# A helical minibinder on an EssD-like domain

The binder covered a surface made of a long loop, a short stretch of strand and a neighboring helical region. This surface belonged to the type VII secretion system protein EssD-like domain-containing protein from the Terrabacteria group, and the sequence may represent just one of its domains.

Target: MTGKGLKEYVGNAFDAAGKLKPDVKYKAGEHQYDYETDHLGRIEKFSADDLKLTARDDRLPHDPKTPGKESGDHAGHLAGDRFGGSPELDNLVSQSSNINLSQYKKIENEWAKALNTKPPKHVSVDVKVNYDGDSLRPSGFKVTYEIDGKITVRNLTN

Starting binder: QDLSKFPEEVREVIKNLNYGKDEALYRAQSKAIYSLMDYYDEKAENAKSEAEEQRYYAILTALETALEELYIKKN

Computed backbone of the complex, before any changes:
Amino acid sequence: MTGKGLKEYVGNAFDAAGKLKPDVKYKAGEHQYDYETDHLGRIEKFSADDLKLTARDDRLPHDPKTPGKESGDHAGHLAGDRFGGSPELDNLVSQSSNINLSQYKKIENEWAKALNTKPPKHVSVDVKVNYDGDSLRPSGFKVTYEIDGKITVRNLTN
Amino acid sequence: QDLSKFPEEVREVIKNLNYGKDEALYRAQSKAIYSLMDYYDEKAENAKSEAEEQRYYAILTALETALEELYIKKN
């Protein structure tokens, strides 16, 4: 089916109302990581062929107003600030506190540890963001990453 | 949120936040909160029990809430 699975890169992920454009690919953040939106303008994929640490000394304050945010949720980075991820809604989703503070954080710690070895290990990342129906809040994350050729898959429930 | 159960340094930072549009103050306060979050992230990683871990998560959530309010008032 032509059109399905065929998404075009855009230079600006946001429309005039400040919402993510549906069915696009875009790059975001310090290292221009790759993202895709689905038909509702929800981030459905983040990927980094070559994950890198940020060159900055300071964290960037991020936008807390993520779509579908429920009471107690955090604005969670798909690419963490320490990897140069954007602080804007092009890189942020609503996460439970446990996902943000523990499950996703522990995975990011594995990436950071690998990138801080001497010599640094190569890290590639693919995060599929799952949704139930038309909810704007992710239902889960499938995190696939490769560190020096070793592939790991983590499935997280949000 | 009930801050009375949190360590003094957390309570002091949150109580003394100056909410406004000054860029330098906003960045300095955000940096102070992030430093506390880094500290409590490590404590949570090394917690000896689930109860202790949940206590650190509560502190981290309060710090996240403070960051959100700073952002909102700044913008």

The target's loop supplied R59 through K65 and K69, its strand D73 through A75, and its helical region residues from S97 to N109. The 75-residue binder faced them with its second and third helices. All structures and outcomes here were computed, and none was tested by experiment. Each mutant carried replacements in the binder and was compared with the baseline, the best design up to that point.

## 1. Y71W + I72L

In helix 3, Y71 rested against the target's H62, D63 and P64, while I72 touched its K65. Predicted binding improved, and the mutant became the baseline. W71 lay along target D63, P64 and K65, and L72 reached both P64 and K65. A broader ring and a differently branched neighbor may have covered the loop better, though their contributions could not be separated.

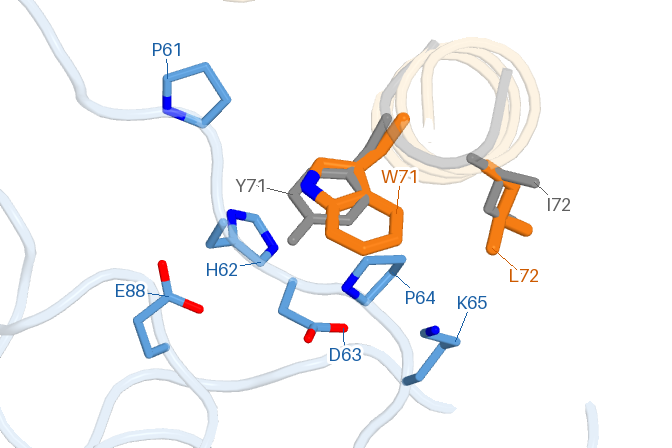
Y71W + I72L beside target residues P61 to K65, with old side chains gray, new ones orange and the target's residues blue. Here and below, any dashes link polar atoms that lie close in one sampled model; the discussion ignores those that don't recur across predictions.

## 2. E64M

E64, in helix 3, hydrogen-bonded to target H62 and leaned on H74. Methionine improved predicted binding and was carried forward. It nestled among target H62, H74 and L101, while the binder's L60 lost its hold on L101. Binder T65 gained a hydrogen bond to H74, and E68 bonded to H62 and touched H74. A flexible nonpolar chain probably suited this patch of rings and leucine, leaving the polar work to its neighbors.

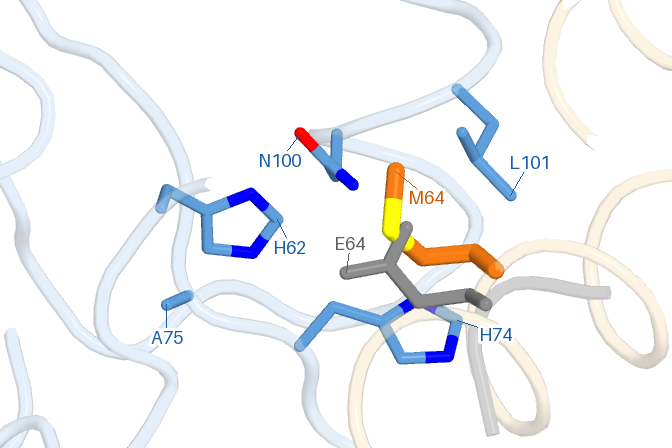
E64M among target H62, H74, A75, N100 and L101.

## 3. W71Y

In this baseline, W71 covered target P61 through P64 and hydrogen-bonded to the backbone of H62. Restoring tyrosine left predicted binding essentially unchanged, so tryptophan stayed. Y71 covered the same stretch without that bond, suggesting that either large aromatic ring could serve here.

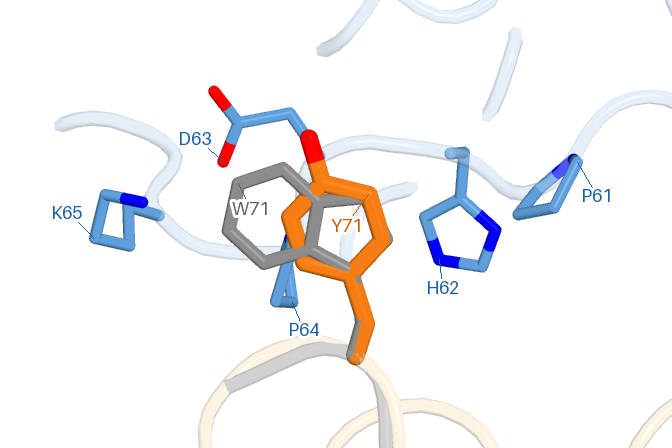
W71Y against target P61 to K65.

## 4. M37Y + D41N

On helix 2, M37 only grazed target L101, and D41 formed a salt bridge with K105. The pair of replacements reduced predicted binding and was dropped. Y37 hydrogen-bonded to K105 and both new side chains lay against it, but the salt bridge disappeared and binder M64 lost contact with L101. The bulky tyrosine may have disturbed the nearby packing, although neither replacement was tested alone.

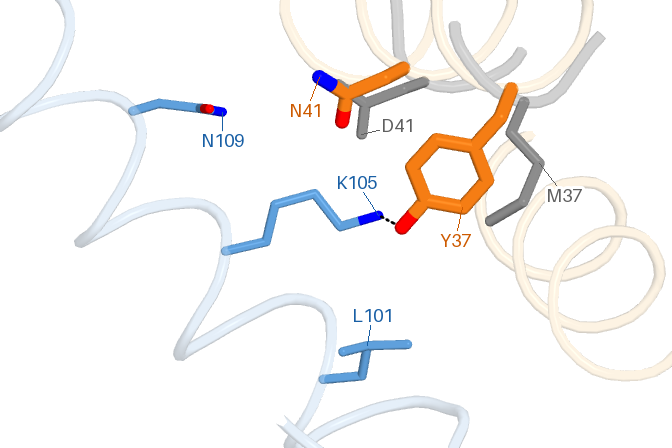
M37Y + D41N near target L101, K105 and N109.

## 5. Y34A + Y57H + E68W

Y34 in helix 2 lay against target R59. In helix 3, Y57 touched target S97, N98, L101 and S102, with hydrogen bonds to S97 and N98. E68 bonded to target H62 and the A75 backbone, paired with K69, and touched P64 and H74.

Predicted binding was greatly reduced, and the baseline stood. The binder shifted on the target: A34 still met R59, but H57 kept only L101, and W68 lay over P61 through P64 without the glutamate's polar bonds. New contacts with R59 and P61 arose elsewhere, while binder E53 lost its salt bridge to K106. Disrupting the networks around both 57 and 68 was the likely cause.

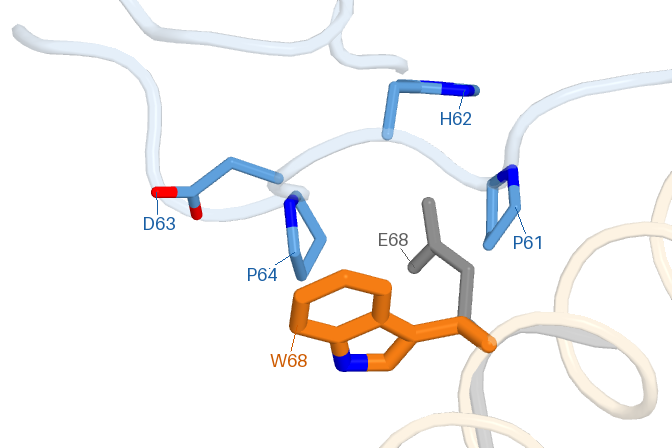
E68W near target P61 to P64, with the old binder superimposed on the new pose.

## 6. Y34E

The ring of Y34 rested on target R59. With glutamate in its place, predicted binding stayed about level, and tyrosine was retained. E34 still lay against R59, and binder K31 gained a salt bridge to target D58. An aromatic ring seemed dispensable here, at least when an acid faced the arginine.

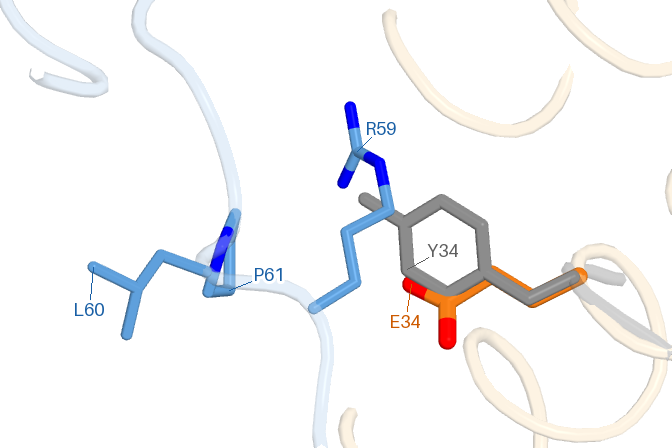
Y34E beside target R59, L60 and P61.

## 7. M64L

M64 sat among target H62, H74 and L101. Leucine made no appreciable difference to predicted binding and was not adopted. It kept H74 and L101 while losing H62, so a nonpolar side chain of similar size appeared sufficient.

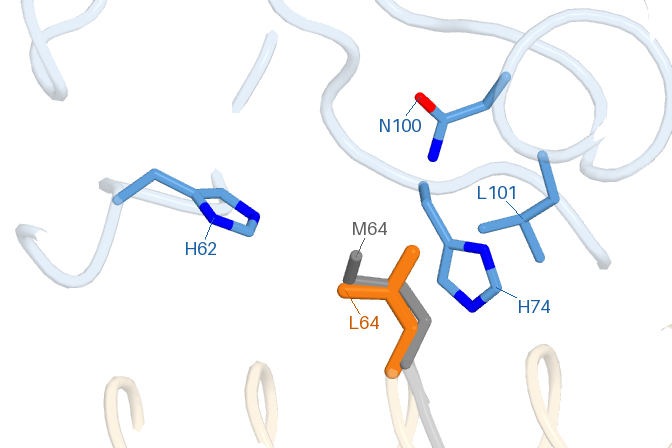
M64L with target H62, H74, N100 and L101.

## 8. D38E + T65D

D38 in helix 2 formed a salt bridge with target R59, and T65 in helix 3 hydrogen-bonded to H74. Predicted binding was effectively unchanged, and neither replacement was kept. D65 preserved the bond to H74, whereas the longer E38 found no lasting partner. The bridge to R59 therefore looked expendable, unless D65 offset its loss.

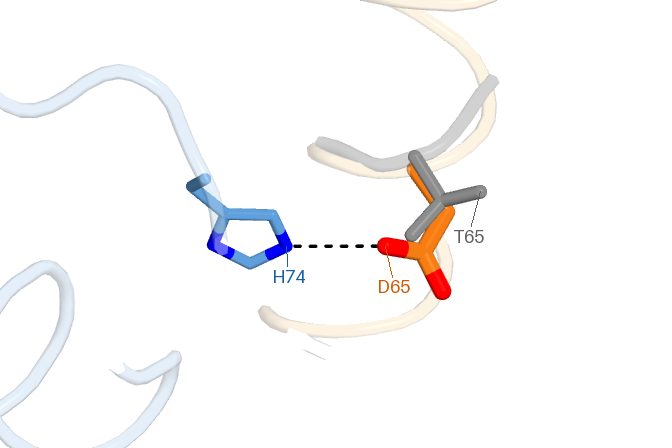
T65D next to target H74.

## 9. Y34Q + E68L + W71E

Y34 touched target R59, E68 linked the target's loop and strand through its polar bonds, and W71 covered P61 through P64. This combination sharply reduced predicted binding and was discarded. The binder could not be placed reliably, so its new contacts were unknown. Leucine could not have reproduced the bonds of E68, and glutamate lacked the broad face of W71, making these the likelier causes.

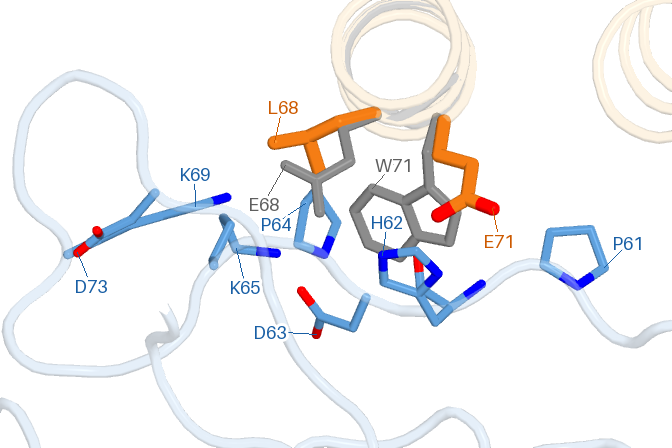
E68L + W71E, overlaid on the earlier design's pose, near target P61 to K65, K69 and D73.

## 10. D38M + M64S

D38 paired with target R59, while M64 filled the space by H62, H74 and L101. A large reduction in predicted binding followed, and the baseline was retained. M38 made no persistent contact, and S64 reached only H74, to which it hydrogen-bonded. Binder E68 also lost its bond to H62, and W71 left P61. Since mutant 8 had tolerated losing the R59 bridge, the small polar serine was the stronger suspect.

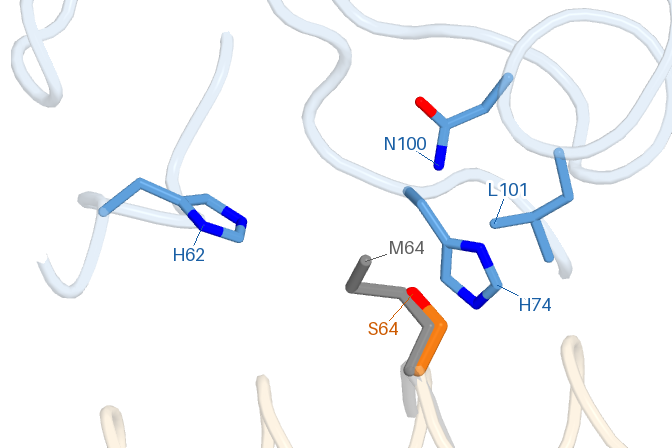
M64S amid target H62, H74, N100 and L101.

## 11. S30V + D41G + T65D

S30 in helix 2 had no regular partner on the target, D41 paired with K105, and T65 bonded to H74. Together the replacements improved predicted binding, and all entered the baseline. V30 settled against target P61, G41 only brushed K105, and D65 kept the H74 bond. The backbone of binder Y34 also gained a hydrogen bond to R59.

Valine against proline offered a plausible nonpolar gain, though its effect was not isolated. The result also suggested that the lost K105 salt bridge did not by itself explain mutant 4.

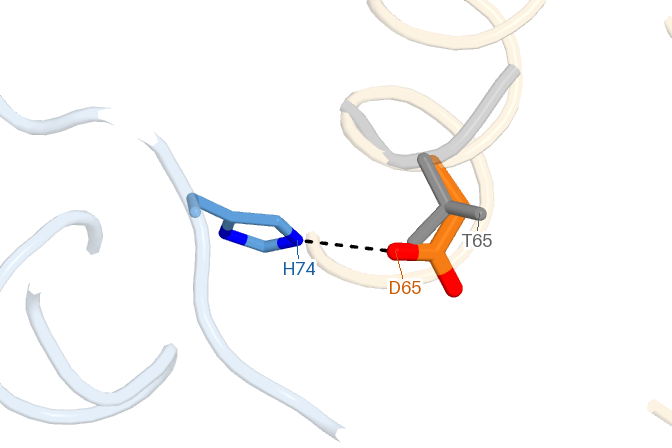
T65D facing target H74.

## 12. I14L + K15E + L25I

I14 and K15 in helix 1 and L25 in helix 2 had no sustained contact with the target. Predicted binding remained much the same, and the mutant was set aside. The new residues stayed clear too, which probably explained why even a charge reversal was tolerated.

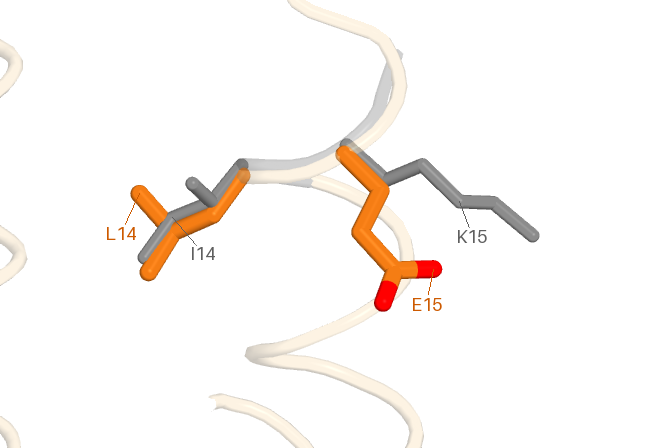
I14L + K15E, with no target residue near enough to show.

## 13. D22Q + K74Y

Neither D22, in a binder loop, nor K74, at the end of helix 3, engaged the target. These replacements left predicted binding about where it had been and were not kept. Q22 and Y74 found no partners. The backbone bond from Y34 to target R59 vanished, apparently at little cost.

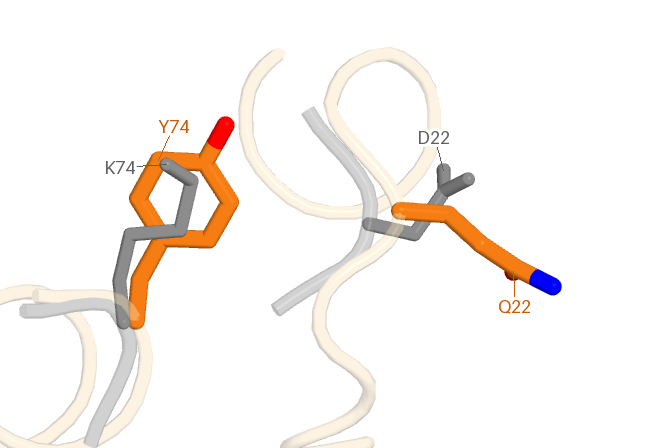
D22Q + K74Y, with no target residue within drawing range.

## 14. N18D + D22Q

The binder's loop residues N18 and D22 both lay off the interface. Predicted binding was reduced, so the baseline held. Neither new residue engaged the target, and the contacts offered no explanation. D22Q had been tolerated in mutant 13, which pointed tentatively to N18D or to the combination.

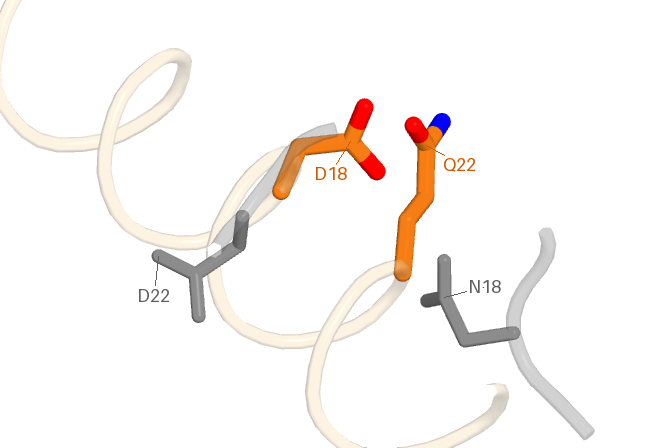
N18D + D22Q, with the old binder superimposed on the new pose and no target residue close enough to draw.

## 15. E9K + A51E

E9 in helix 1 and A51 in helix 3 lacked stable contacts with the target. No real change in predicted binding resulted, and both original residues stayed. The new charges formed no lasting pairs with the target, presumably because they lay out of reach.

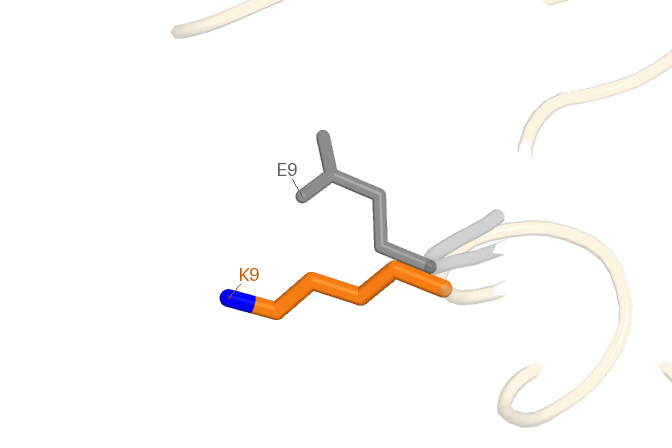
E9K, with no target residue close enough to appear.

## 16. A32T

A32 belonged to helix 2 but did not engage the target. Predicted binding was practically unchanged with threonine, which was not carried forward. T32 also made no regular contact, suggesting that the position tolerated a little extra bulk.

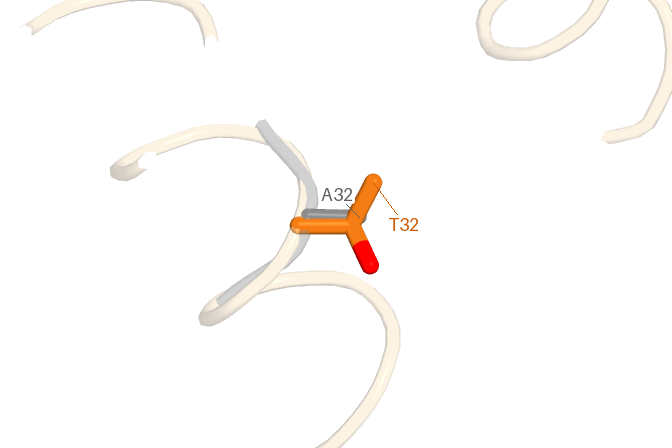
A32T, with no target residue near enough to include.

## 17. E45D + L60V + M64L

E45 in helix 2 hydrogen-bonded to target N109. In helix 3, L60 skimmed target L101, and M64 touched H62, H74 and L101. The mutant showed reduced predicted binding and was dropped.

D45 paired with K105 instead, V60 met L101, and L64 kept only the histidines. Binder R27 and G41 gained polar bonds, but D65 and E68 lost their contacts with target H74, and Y34 its backbone bond to R59. Because M64L alone had been tolerated, the combined changes may have loosened the fit around H74.

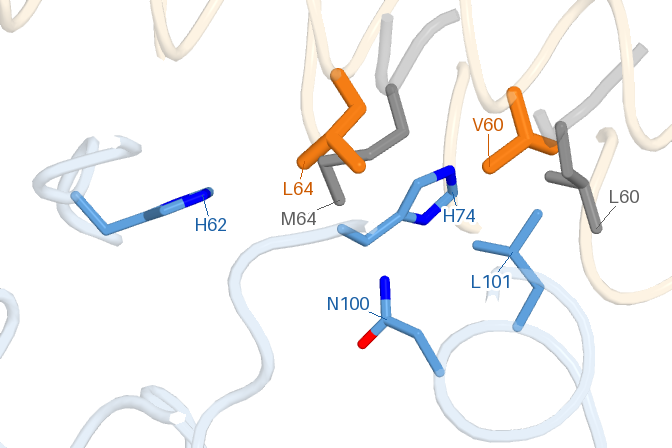
L60V + M64L near target H62, H74, N100 and L101.

## 18. L25I

L25 in helix 2 had no consistent contact with the target. Isoleucine left predicted binding virtually unchanged, and leucine remained. I25 likewise stayed off the interface, in keeping with mutant 12.

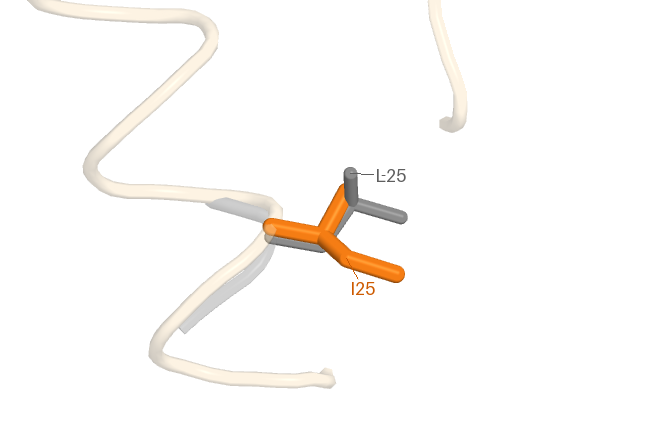
L25I, with no target residue close enough to display.

## 19. Y34F + E53R + L72P

Y34 lay against target R59 and bonded to it through the backbone. In helix 3, E53 paired with target K106, and L72 touched P64 and K65. Predicted binding was strongly reduced, and the mutant was not kept.

F34 touched target R59 and L60, but R53 and P72 lost their partners. Binder L67 gained contact with P61 and W71 with P87, while Y26 left P61 and W71 lost its backbone bond to H62. Arginine may have been repelled by K106, and proline may have distorted the helix beside W71.

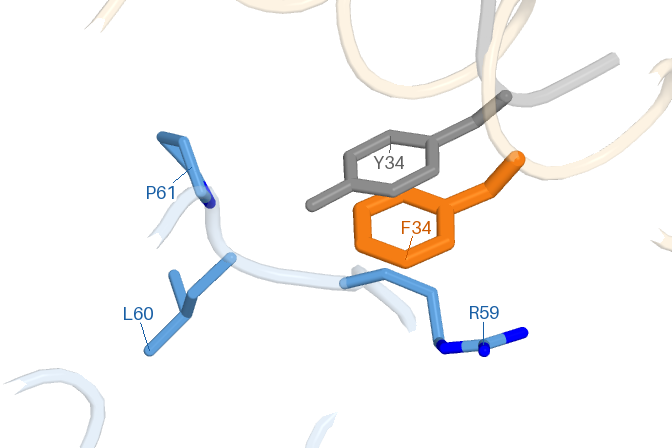
Y34F near target R59, L60 and P61.

## The final design

Mutant 11 was the best overall, carrying S30V + D41G + E64M + T65D + Y71W + I72L. Its predicted binding was greatly improved over the start, and its interface was modelled with confidence.

Final binder: QDLSKFPEEVREVIKNLNYGKDEALYRAQVKAIYSLMDYYGEKAENAKSEAEEQRYYAILTALMDALEELWLKKN

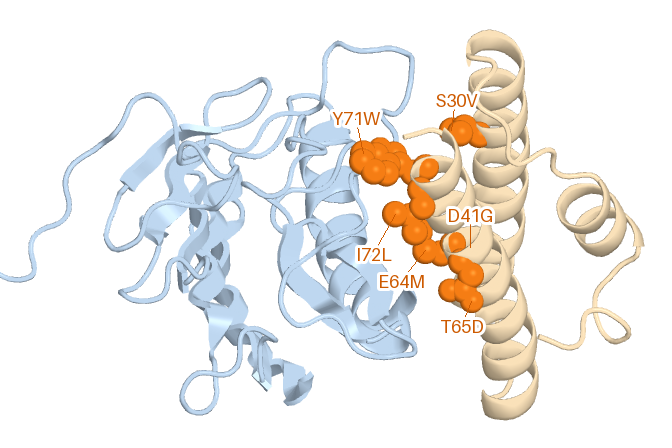
The final complex, with the target pale blue, the binder pale orange and side chains differing from the start as orange spheres.

## What the target wanted

The predictions favored a medium-sized nonpolar residue at binder position 64, between target H62, H74 and L101. Methionine there was the only single replacement that improved predicted binding, and leucine alone did about as well. They also favored covering the target's P61 to K65 loop with tryptophan or tyrosine at 71, supported by L72, V30 and Y26.

Around this center, the preferred designs kept glutamate at 68 for target H62, K69 and the A75 backbone, and aspartate or threonine at 65 for H74. Tyrosine at 57 covered the target's helical region, with glutamates at 53 and 45 reaching K106 and N109. Position 34 was more permissive, and the salt bridges from 38 and 41 appeared dispensable.

The predictions argued against serine at 64, histidine at 57, nonpolar residues at 68, an acid at 71, arginine at 53 and proline at 72, although each was tried only alongside other replacements. Changes away from the interface brought no predicted gain.